Designing an antibody Fv against the toxin RelE

The target is the addiction module toxin RelE from unclassified Acidobacteriota.

Target sequence: MTYNVIVRPEAEREIQEAFDWYEEQSEGLGLDFLRAADACLSVVQRNPSAFQSVHKQVRRALLRRFPYMLFYLVKEDTIIVLACFHVKRSPADWQRRV

Starting Fv, with each chain numbered sequentially: VH: QVQLQQPGAELVKPGASVKLSCKASGYTFTLYFINWVKQRPGQGLEWIGNIFVSRGRTNYNERFKSKATLTVDTSSSTAYMQLSSLTSDDSAVYYCARFKSDIYPNDYWGQGTLVTVSA VL: EIVMTQAAPSVPVTPGESVSISCRSSKSLLDEYDLEELYWFLQRPGQSPQLLIYRADTLESGVPDRFSGSGSGTAFTLRISRVEAEDVGVYYCLQLVEPPFTFGAGTKLELK

In silico complex, binder last:
Amino acid sequence: MTYNVIVRPEAEREIQEAFDWYEEQSEGLGLDFLRAADACLSVVQRNPSAFQSVHKQVRRALLRRFPYMLFYLVKEDTIIVLACFHVKRSPADWQRRV
Amino acid sequence: QVQLQQPGAELVKPGASVKLSCKASGYTFTLYFINWVKQRPGQGLEWIGNIFVSRGRTNYNERFKSKATLTVDTSSSTAYMQLSSLTSDDSAVYYCARFKSDIYPNDYWGQGTLVTVSA
Amino acid sequence: EIVMTQAAPSVPVTPGESVSISCRSSKSLLDEYDLEELYWFLQRPGQSPQLLIYRADTLESGVPDRFSGSGSGTAFTLRISRVEAEDVGVYYCLQLVEPPFTFGAGTKLELK
């Protein structure tokens, strides 16, 4: 089964903010972050139910090499990415997006 | 709807330069590369290089490094490729494309610009 | 530079048959995230390339499920079950492991 991926505007903004922050630290580091986020989504797309639910059917996937997590829902054939948070950020900030 | 718009054709003289455009529409997120691909008549596909839209960072195929210059104008959402010192070997269709990413899950290609180098 | 080899320049088929198209790389296409960065495209006459399969084995949305991809490392296969007239065109593999990104020379699928 092929899953469609939709990234919510809030998650897009968080990815953009992380990219900008890492790119300011070192040229190219933002691109490395994007690669890690993309790879994480590829793993999710291939096996979306492999990650445990953490809140109301929302699942969490940790990025490799960066301290960020993707939060997503699965509805029918679609993966909906709700948030891209630093591991230290409060889960409450995305929980109201469900 | 996301589109990459390219002009259909350019007729140019040997030794001149041409600047090809690739206008993106239908989206606002800019964390992706625009790739440029050459296809000579009846032949295969050849990657020229790419440019990261939000920051202008480029990667070039070494074979094209002295031929092609990639730029982007973020205010118009347009990527450009300038081809210099044109010869008949440069006569080809040139595509711009955004390759598949899981963050942006759709693959998009322009319709291609036919460049004809003729005296 | 990674060389991509599609050994067959053309494959004639009878409609309804199944076919396989091979692509080999001079170097492993497994990236640092353990993903196979191999992509299959179809270019129909007069059209831009169309993505069929990404990351070796994942079917692109909207592509018929009679297309499938397999393989790993340096050897990859695109399989088309029950070939239809709309499948005519040139099939290219593409590696996205490292620049310069490289295409195979293409395999033309022709109906008999």
């Amino acid at each position: 089964m092929t899953y469609n991926v939709i990234v919510r505007p809030e998650a897009e903004r968080e990815i953009q903010e992380a990219f900008d922050w890492y790119e300011e630290q070192s040229e190219g580091l933002g691109l490395d972050f994007l690669r890690a986020a993309d790879a994480c989504l590829s793993v999710v797309q291939r096996n979306p139910s492999a990650f445990q639910s953490v809140h109301k059917q929302v699942r969490r996937a940790l990025l490799r090499r960066f301290p960020y997590m993707l939060f997503y829902l699965v509805k029918e054939d679609t993966i909906i990415v709700l948030a891209c948070f630093h591991v230290k950020r409060s889960p409450a900030d995305w929980q109201r997006r469900v | 709807q996301v589109q990459l718009q390219q002009p259909g054709a350019e007729l140019v003289k040997p030794g001149a330069s041409v600047k090809l455009s690739c206008k993106a529409s239908g989206y606002t997120f800019t964390l992706y590369f625009i790739n440029w691909v050459k296809q000579r008549p009846g032949q295969g596909l050849e990657w020229i290089g790419n440019i990261f839209v939000s920051r202008g960072r480029t990667n070039y195929n070494e074979r094209f490094k002295s031929k092609a210059t990639l730029t982007v104008d973020t205010s118009s959402s347009t990527a450009y490729m300038q081809l210099s010192s044109l010869t008949s070997d440069d006569s080809a269709v040139y595509y711009c494309a955004r390759f598949k990413s899981d963050i942006y899950p759709n693959d998009y290609w322009g319709q291609g610009t036919l460049v004809t180098v003729s005296a | 530079e990674i060389v991509m080899t599609q050994a067959a320049p053309s494959v004639p088929v009878t409609p309804g048959e199944s076919v396989s198209i091979s692509c080999r790389s001079s170097k492993s296409l497994l990236d640092e995230y353990d993903l196979e960065e191999l992509y299959w495209f179809l270019q129909r006459p007069g059209q831009s390339p169309q993505l069929l399969i990404y990351r070796a084995d994942t079917l692109e949305s909207g592509v018929p499920d009679r297309f499938s991809g397999s393989g790993s490392g340096t050897a990859f296969t695109l399989r088309i079950s029950r070939v239809e007239a709309e499948d005519v065109g040139v099939y290219y593999c593409l590696q996205l492991v490292e620049p310069p990104f490289t295409f195979g020379a293409g395999t033309k699928l022709e109906l008999k």

All structures and outcomes here are computed predictions, and none has been measured in an experiment.

1. Can you tell whether light-chain Y54L improves or worsens binding to the target? Neither; it is predicted to be neutral. The framework residue Tyr54 hydrogen-bonds to target Gln45, whereas leucine has no hydroxyl and only grazes it. That bond seems to be worth little here, and the starting design remains the reference.

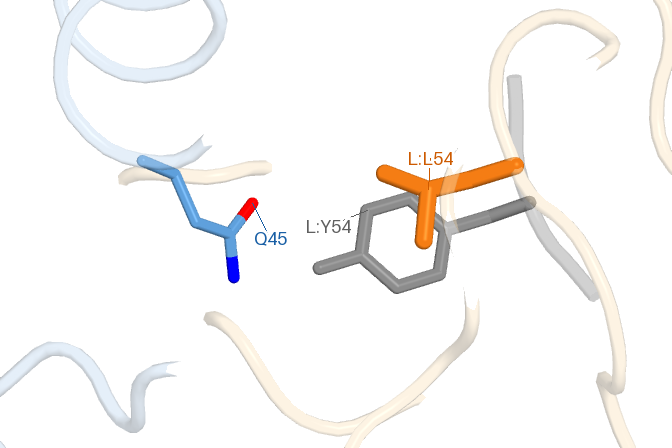
Light-chain Y54L beside target Gln45, with the old side chain in gray, the new one in orange and the target in blue. Here and below, any dashes link polar atoms that lie close in one sampled model; the discussion ignores those that don't recur across predictions.

2. Do heavy-chain F29Y and S101T together reduce binding? No, they increase predicted binding. In CDR-H1, Phe29 hardly reaches target Glu12 and Gln16, while Tyr29 rests against both. Position 101 in CDR-H3 only brushes target Asp38 either way, and light-chain Glu32 loses its salt bridge to target Arg65. Tyrosine's hydroxyl may suit its polar neighbours, but neither substitution is tested alone. Both enter the reference.

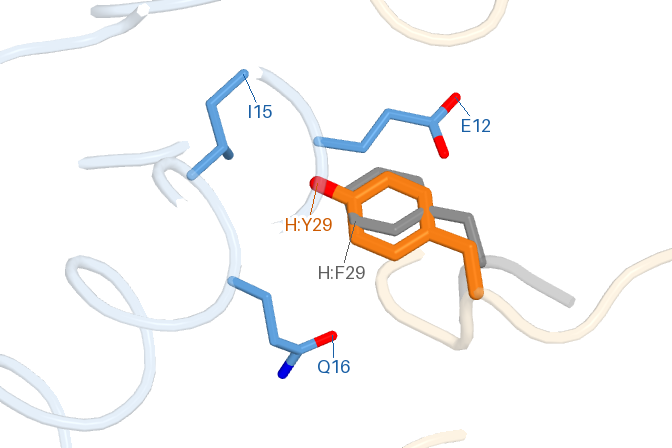
Heavy-chain F29Y with target Glu12, Ile15 and Gln16.

3. Do heavy-chain T30I and D102P make the Fv a weaker binder? No, modelled binding is about unchanged. Position 30 in CDR-H1 stays at the fringe of target Gln16. In CDR-H3, proline keeps the packing against target Leu41 and Ser42 and removes a negative charge close to target Asp38. However, the hydrogen bond to Ser42 goes, as do the backbone bonds from heavy-chain residues 102 and 103 to Asp38. These effects may cancel, and the reference stands.

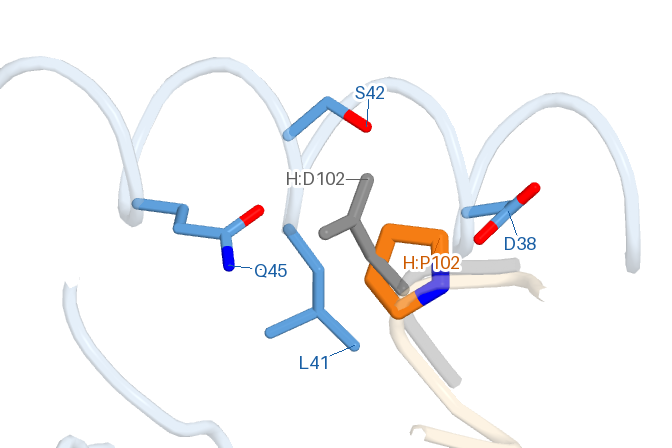
Heavy-chain D102P with target Asp38, Leu41, Ser42 and Gln45.

4. Is it true that the light-chain S61N variant and the reference bind about equally? True, according to the prediction. Serine and asparagine at this CDR-L2 position both hydrogen-bond to target Asn4, so one small polar side chain appears to stand in for the other. The reference keeps serine.

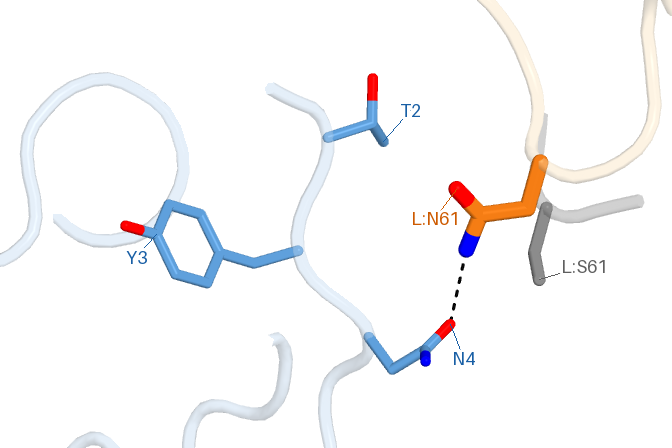
Light-chain S61N with target Thr2, Tyr3 and Asn4.

5. Where would you sort the heavy-chain pair T101Y and D102Y: stronger binder, weaker binder or no change? No change is predicted. Tyr101 trades a faint contact with target Asp38 for packing and a hydrogen bond with Arg35. Tyr102 leaves target Asp38, Leu41 and Ser42 for Leu34 and Arg35, and heavy-chain Tyr104 reaches target Glu12. CDR-H3 seems to exchange one set of contacts for another of similar worth, and neither substitution is kept.

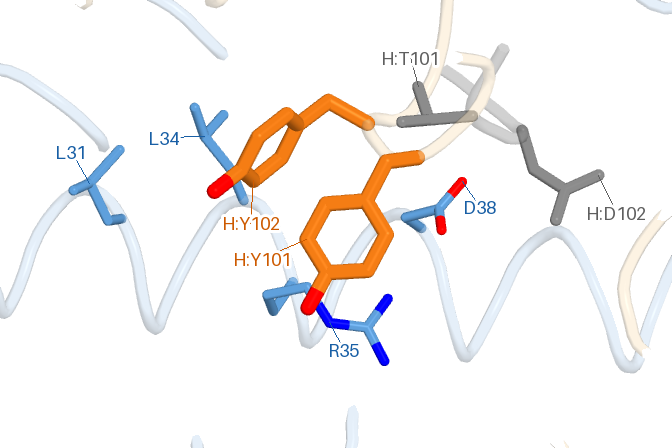
Heavy-chain T101Y and D102Y with target Leu31, Leu34, Arg35 and Asp38, the old binder overlaid on the new pose.

6. Does heavy-chain D102L improve or worsen binding? It improves predicted binding. Leucine removes the charge beside target Asp38 while keeping the backbone hydrogen bond to it. It gives up a hydrogen bond to target Ser42 but packs against Gln45 as well as Leu41 and Ser42. Light-chain Thr58 gains contact with target Thr2, while light-chain Arg55 loses hydrogen bonds to target Ser42 and Arg46. The proline and tyrosine variants also removed the charge, without a gain, so leucine's particular fit along this helix probably matters. D102L joins the reference.

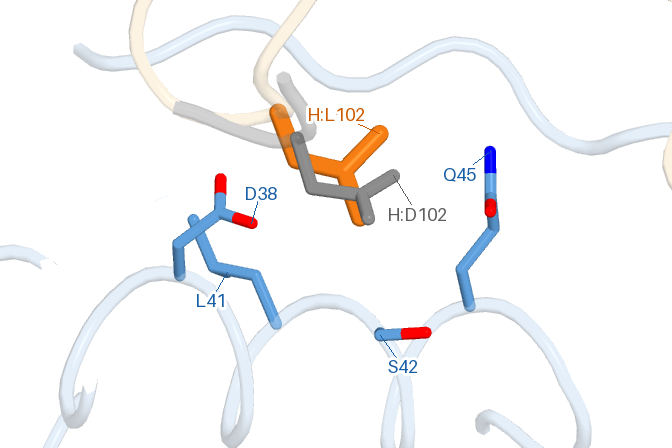
Heavy-chain D102L with target Asp38, Leu41, Ser42 and Gln45.

7. Do heavy-chain F52W and light-chain Y54W reduce binding? Yes, computed binding falls sharply. In CDR-H2, Phe52 covers a hydrophobic patch of target Phe19, Leu31 and Leu34, and the larger tryptophan loses Leu31. Light-chain Trp54 loses the bond to target Gln45 and finds no lasting partner. Heavy-chain Arg55 also leaves target Phe19, and light-chain Glu32 switches its salt bridge from target Arg35 to Arg65. Added bulk may shift the Fv, though the two effects cannot be separated. The reference is unchanged.

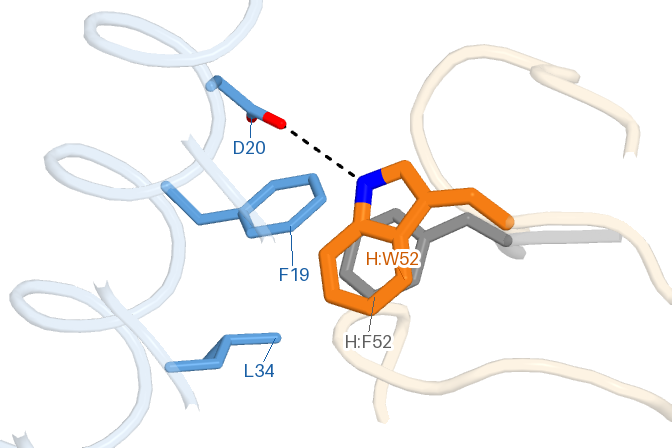
Heavy-chain F52W with target Phe19, Asp20 and Leu34, the old binder overlaid on the new pose.

8. A variant with heavy-chain Y29H and light-chain L59I binds about as well as the reference: true or false? True, the two are modelled as about equal. His29 only skims target Glu12 and Gln16, where tyrosine packed against Glu12, and position 59 in CDR-L2 remains marginal to target Thr2. Gains elsewhere may compensate, including heavy-chain Tyr104 against target Glu12 and a salt bridge from light-chain Glu32 to target Arg65. Neither substitution is carried forward.

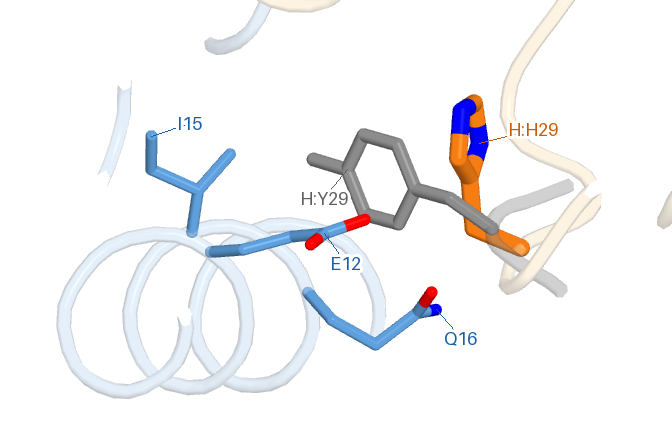
Heavy-chain Y29H with target Glu12, Ile15 and Gln16.

9. Does light-chain R55F make the Fv a weaker binder? Yes, it is predicted to be weaker. Arg55 in CDR-L2 forms a salt bridge with target Asp38, whereas phenylalanine lies against target Ser42. That packing, even with a regained bond from light-chain Ser61 to target Asn4, apparently cannot replace the charge pair. Arginine stays.

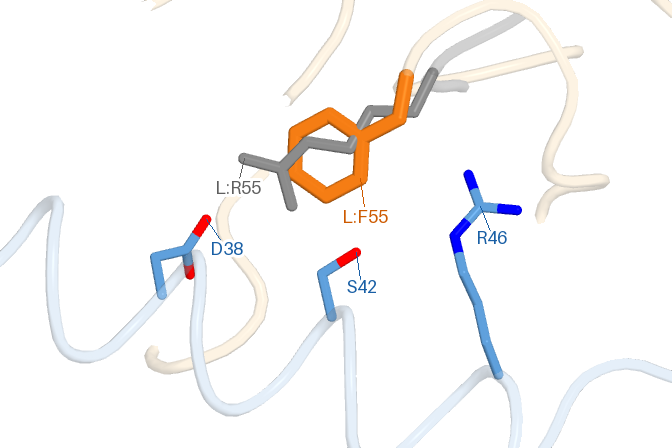
Light-chain R55F with target Asp38, Ser42 and Arg46.

10. Which bin fits light-chain R55N: stronger binder, weaker binder or no change? Weaker binder, by prediction. Asparagine is polar but short and uncharged, so it loses the bridge to target Asp38 and only brushes Ser42 and Arg46. Light-chain Ser61 again bonds to target Asn4. Two unlike replacements both do worse, which suggests that arginine's charge and reach matter. The reference keeps it.

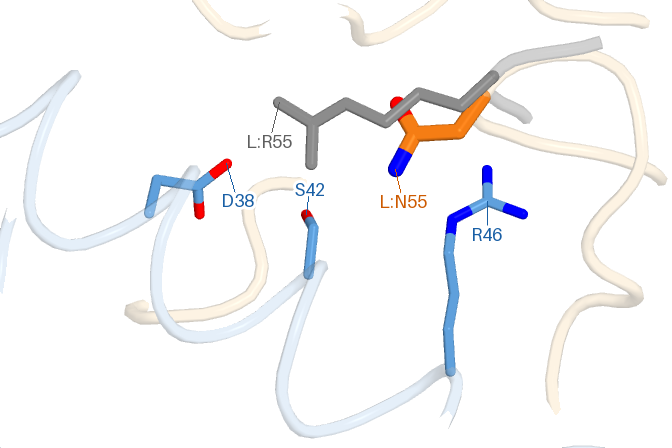
Light-chain R55N with target Asp38, Ser42 and Arg46.

11. Can you tell whether light-chain L35N and Y54S improve or worsen binding? They greatly worsen modelled binding. Leu35 in CDR-L1 sits against target Ala39 and Ser42, which asparagine scarcely reaches, and Ser54 loses the bond to target Gln45. CDR-H3 changes too: heavy-chain Leu102 leaves target Gln45, and heavy-chain Ile103 loses its hold on target Asp38 while gaining Ile15. Poorer nonpolar cover of the helix may contribute, but neither substitution is isolated. Both are dropped.

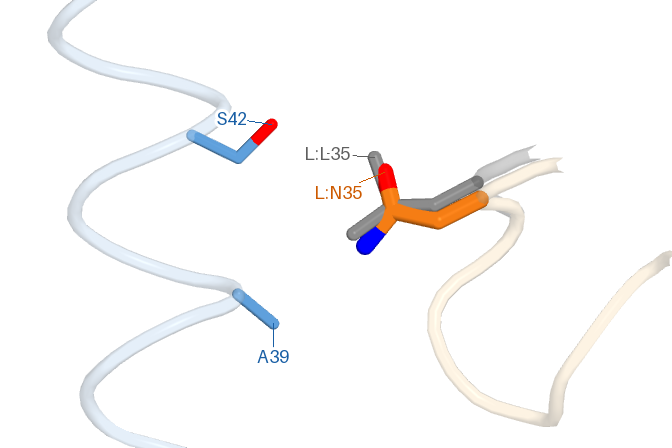
Light-chain L35N with target Ala39 and Ser42.

12. Do heavy-chain L102I and light-chain Y54L reduce binding? Yes, they are expected to reduce it. Ile102 keeps the backbone bond to target Asp38 and packs against Val5, Asp38, Leu41 and Ser42, but neither new side chain holds target Gln45. Y54L alone was neutral in the starting design, so isoleucine's branching near the backbone may be the cause, or perhaps the loss of both Gln45 contacts at once. The reference stands.

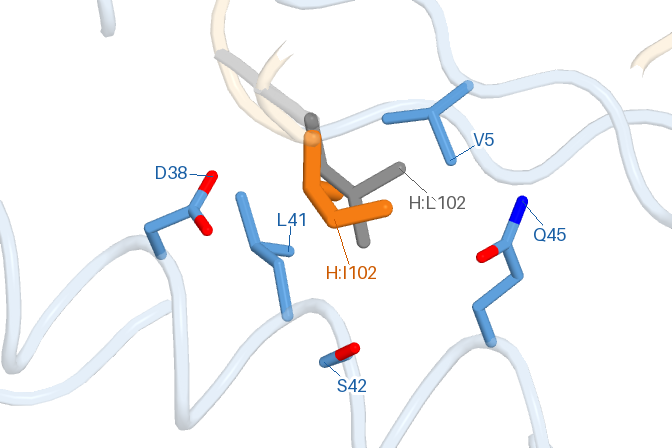
Heavy-chain L102I with target Val5, Asp38, Leu41, Ser42 and Gln45.

13. Do heavy-chain L31R and light-chain Y54W make a weaker binder? Yes, a far weaker one is predicted. Heavy-chain Leu31 in CDR-H1 packs against target Gln16, Phe19 and Leu34. Arginine adds a hydrogen bond to target Gln16 and a salt bridge to Asp20, but gives up Leu34. Trp54 merely grazes target Gln45, heavy-chain Leu102 loses that residue, and light-chain Glu32 again swaps target Arg35 for Arg65. New polar bonds evidently do not guarantee a gain. Y54W also appeared in the large drop of trial 7, so arginine cannot be singled out. Neither is kept.

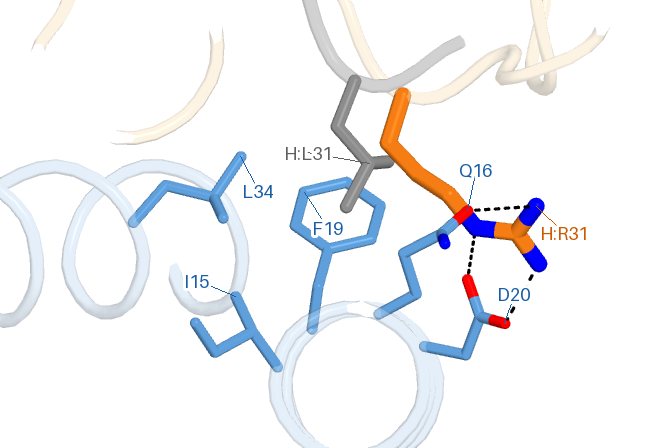
Heavy-chain L31R with target Ile15, Gln16, Phe19, Asp20 and Leu34.

14. Is it true that a variant with heavy-chain F33L and F52W binds about as well as the reference? False; its computed binding is worse. Phe33 in CDR-H1 rests on target Leu31, while leucine makes no stable contact. Trp52 keeps target Phe19 but loses Leu31 and Leu34. Heavy-chain Arg57 leaves target Leu31 for a salt bridge with Glu23, and heavy-chain Arg55 stops packing against target Phe19 and Glu23. Uncovering the hydrophobic patch is a plausible cost of the pair, and the reference keeps both phenylalanines.

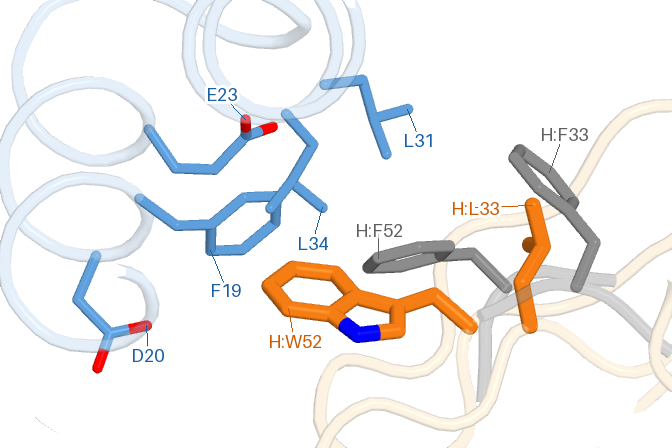
Heavy-chain F33L and F52W with target Phe19, Asp20, Glu23, Leu31 and Leu34.

15. Would you sort heavy-chain L102F as a stronger binder, a weaker binder or no change? It is a weaker binder in the prediction. Phenylalanine keeps leucine's contacts and adds packing against target Asp38. However, neighbouring heavy-chain Ile103 loses both its packing and its backbone bond to Asp38, and light-chain Thr58 leaves target Thr2. The larger ring seems to fit at its neighbour's expense, so leucine stays.

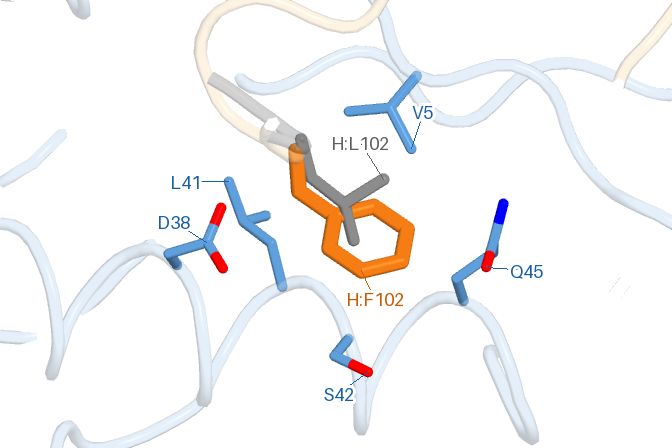
Heavy-chain L102F with target Val5, Asp38, Leu41, Ser42 and Gln45.

The best design overall is the reference from trial 6, carrying heavy-chain F29Y, S101T and D102L. It is predicted to bind far better than the starting design, and its interface is modelled with confidence.

Final sequence: VH: QVQLQQPGAELVKPGASVKLSCKASGYTYTLYFINWVKQRPGQGLEWIGNIFVSRGRTNYNERFKSKATLTVDTSSSTAYMQLSSLTSDDSAVYYCARFKTLIYPNDYWGQGTLVTVSA VL: EIVMTQAAPSVPVTPGESVSISCRSSKSLLDEYDLEELYWFLQRPGQSPQLLIYRADTLESGVPDRFSGSGSGTAFTLRISRVEAEDVGVYYCLQLVEPPFTFGAGTKLELK

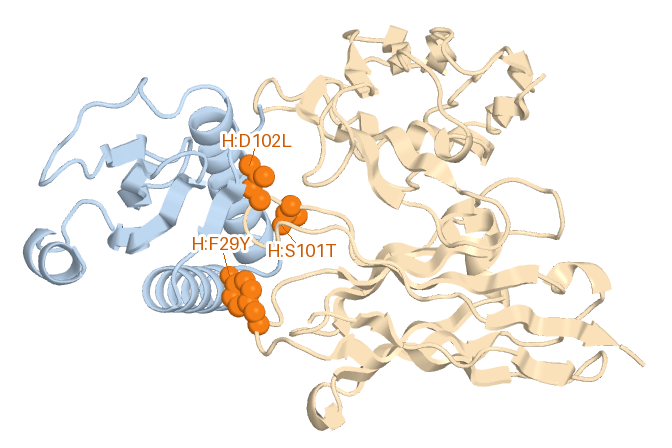
The final complex, with the target in pale blue, the binder in pale orange and the side chains that differ from the start as orange spheres.

Along the target helix from Asp38 to Gln45, the predictions favor leucine at heavy-chain 102, backbone bonds from heavy-chain 102 and 103 to target Asp38, and light-chain Arg55 to pair with that acid. Single substitutions support both side-chain choices, and argue against aspartate or phenylalanine at heavy-chain 102 and against removing the charge at light-chain 55.

On the less direct evidence of paired substitutions, the predictions favor heavy-chain Leu31, Phe33 and Phe52 over the target's hydrophobic Phe19, Leu31 and Leu34. They also favor light-chain Leu35 against target Ala39 and Ser42, and heavy-chain Tyr29, near target Glu12, together with heavy-chain Thr101. Light-chain 61 tolerates asparagine, and light-chain 54 tolerates leucine in the starting design. The combinations to avoid put tryptophan at heavy-chain 52 or light-chain 54, or exchange the interface leucines for polar residues, even when a new salt bridge appears.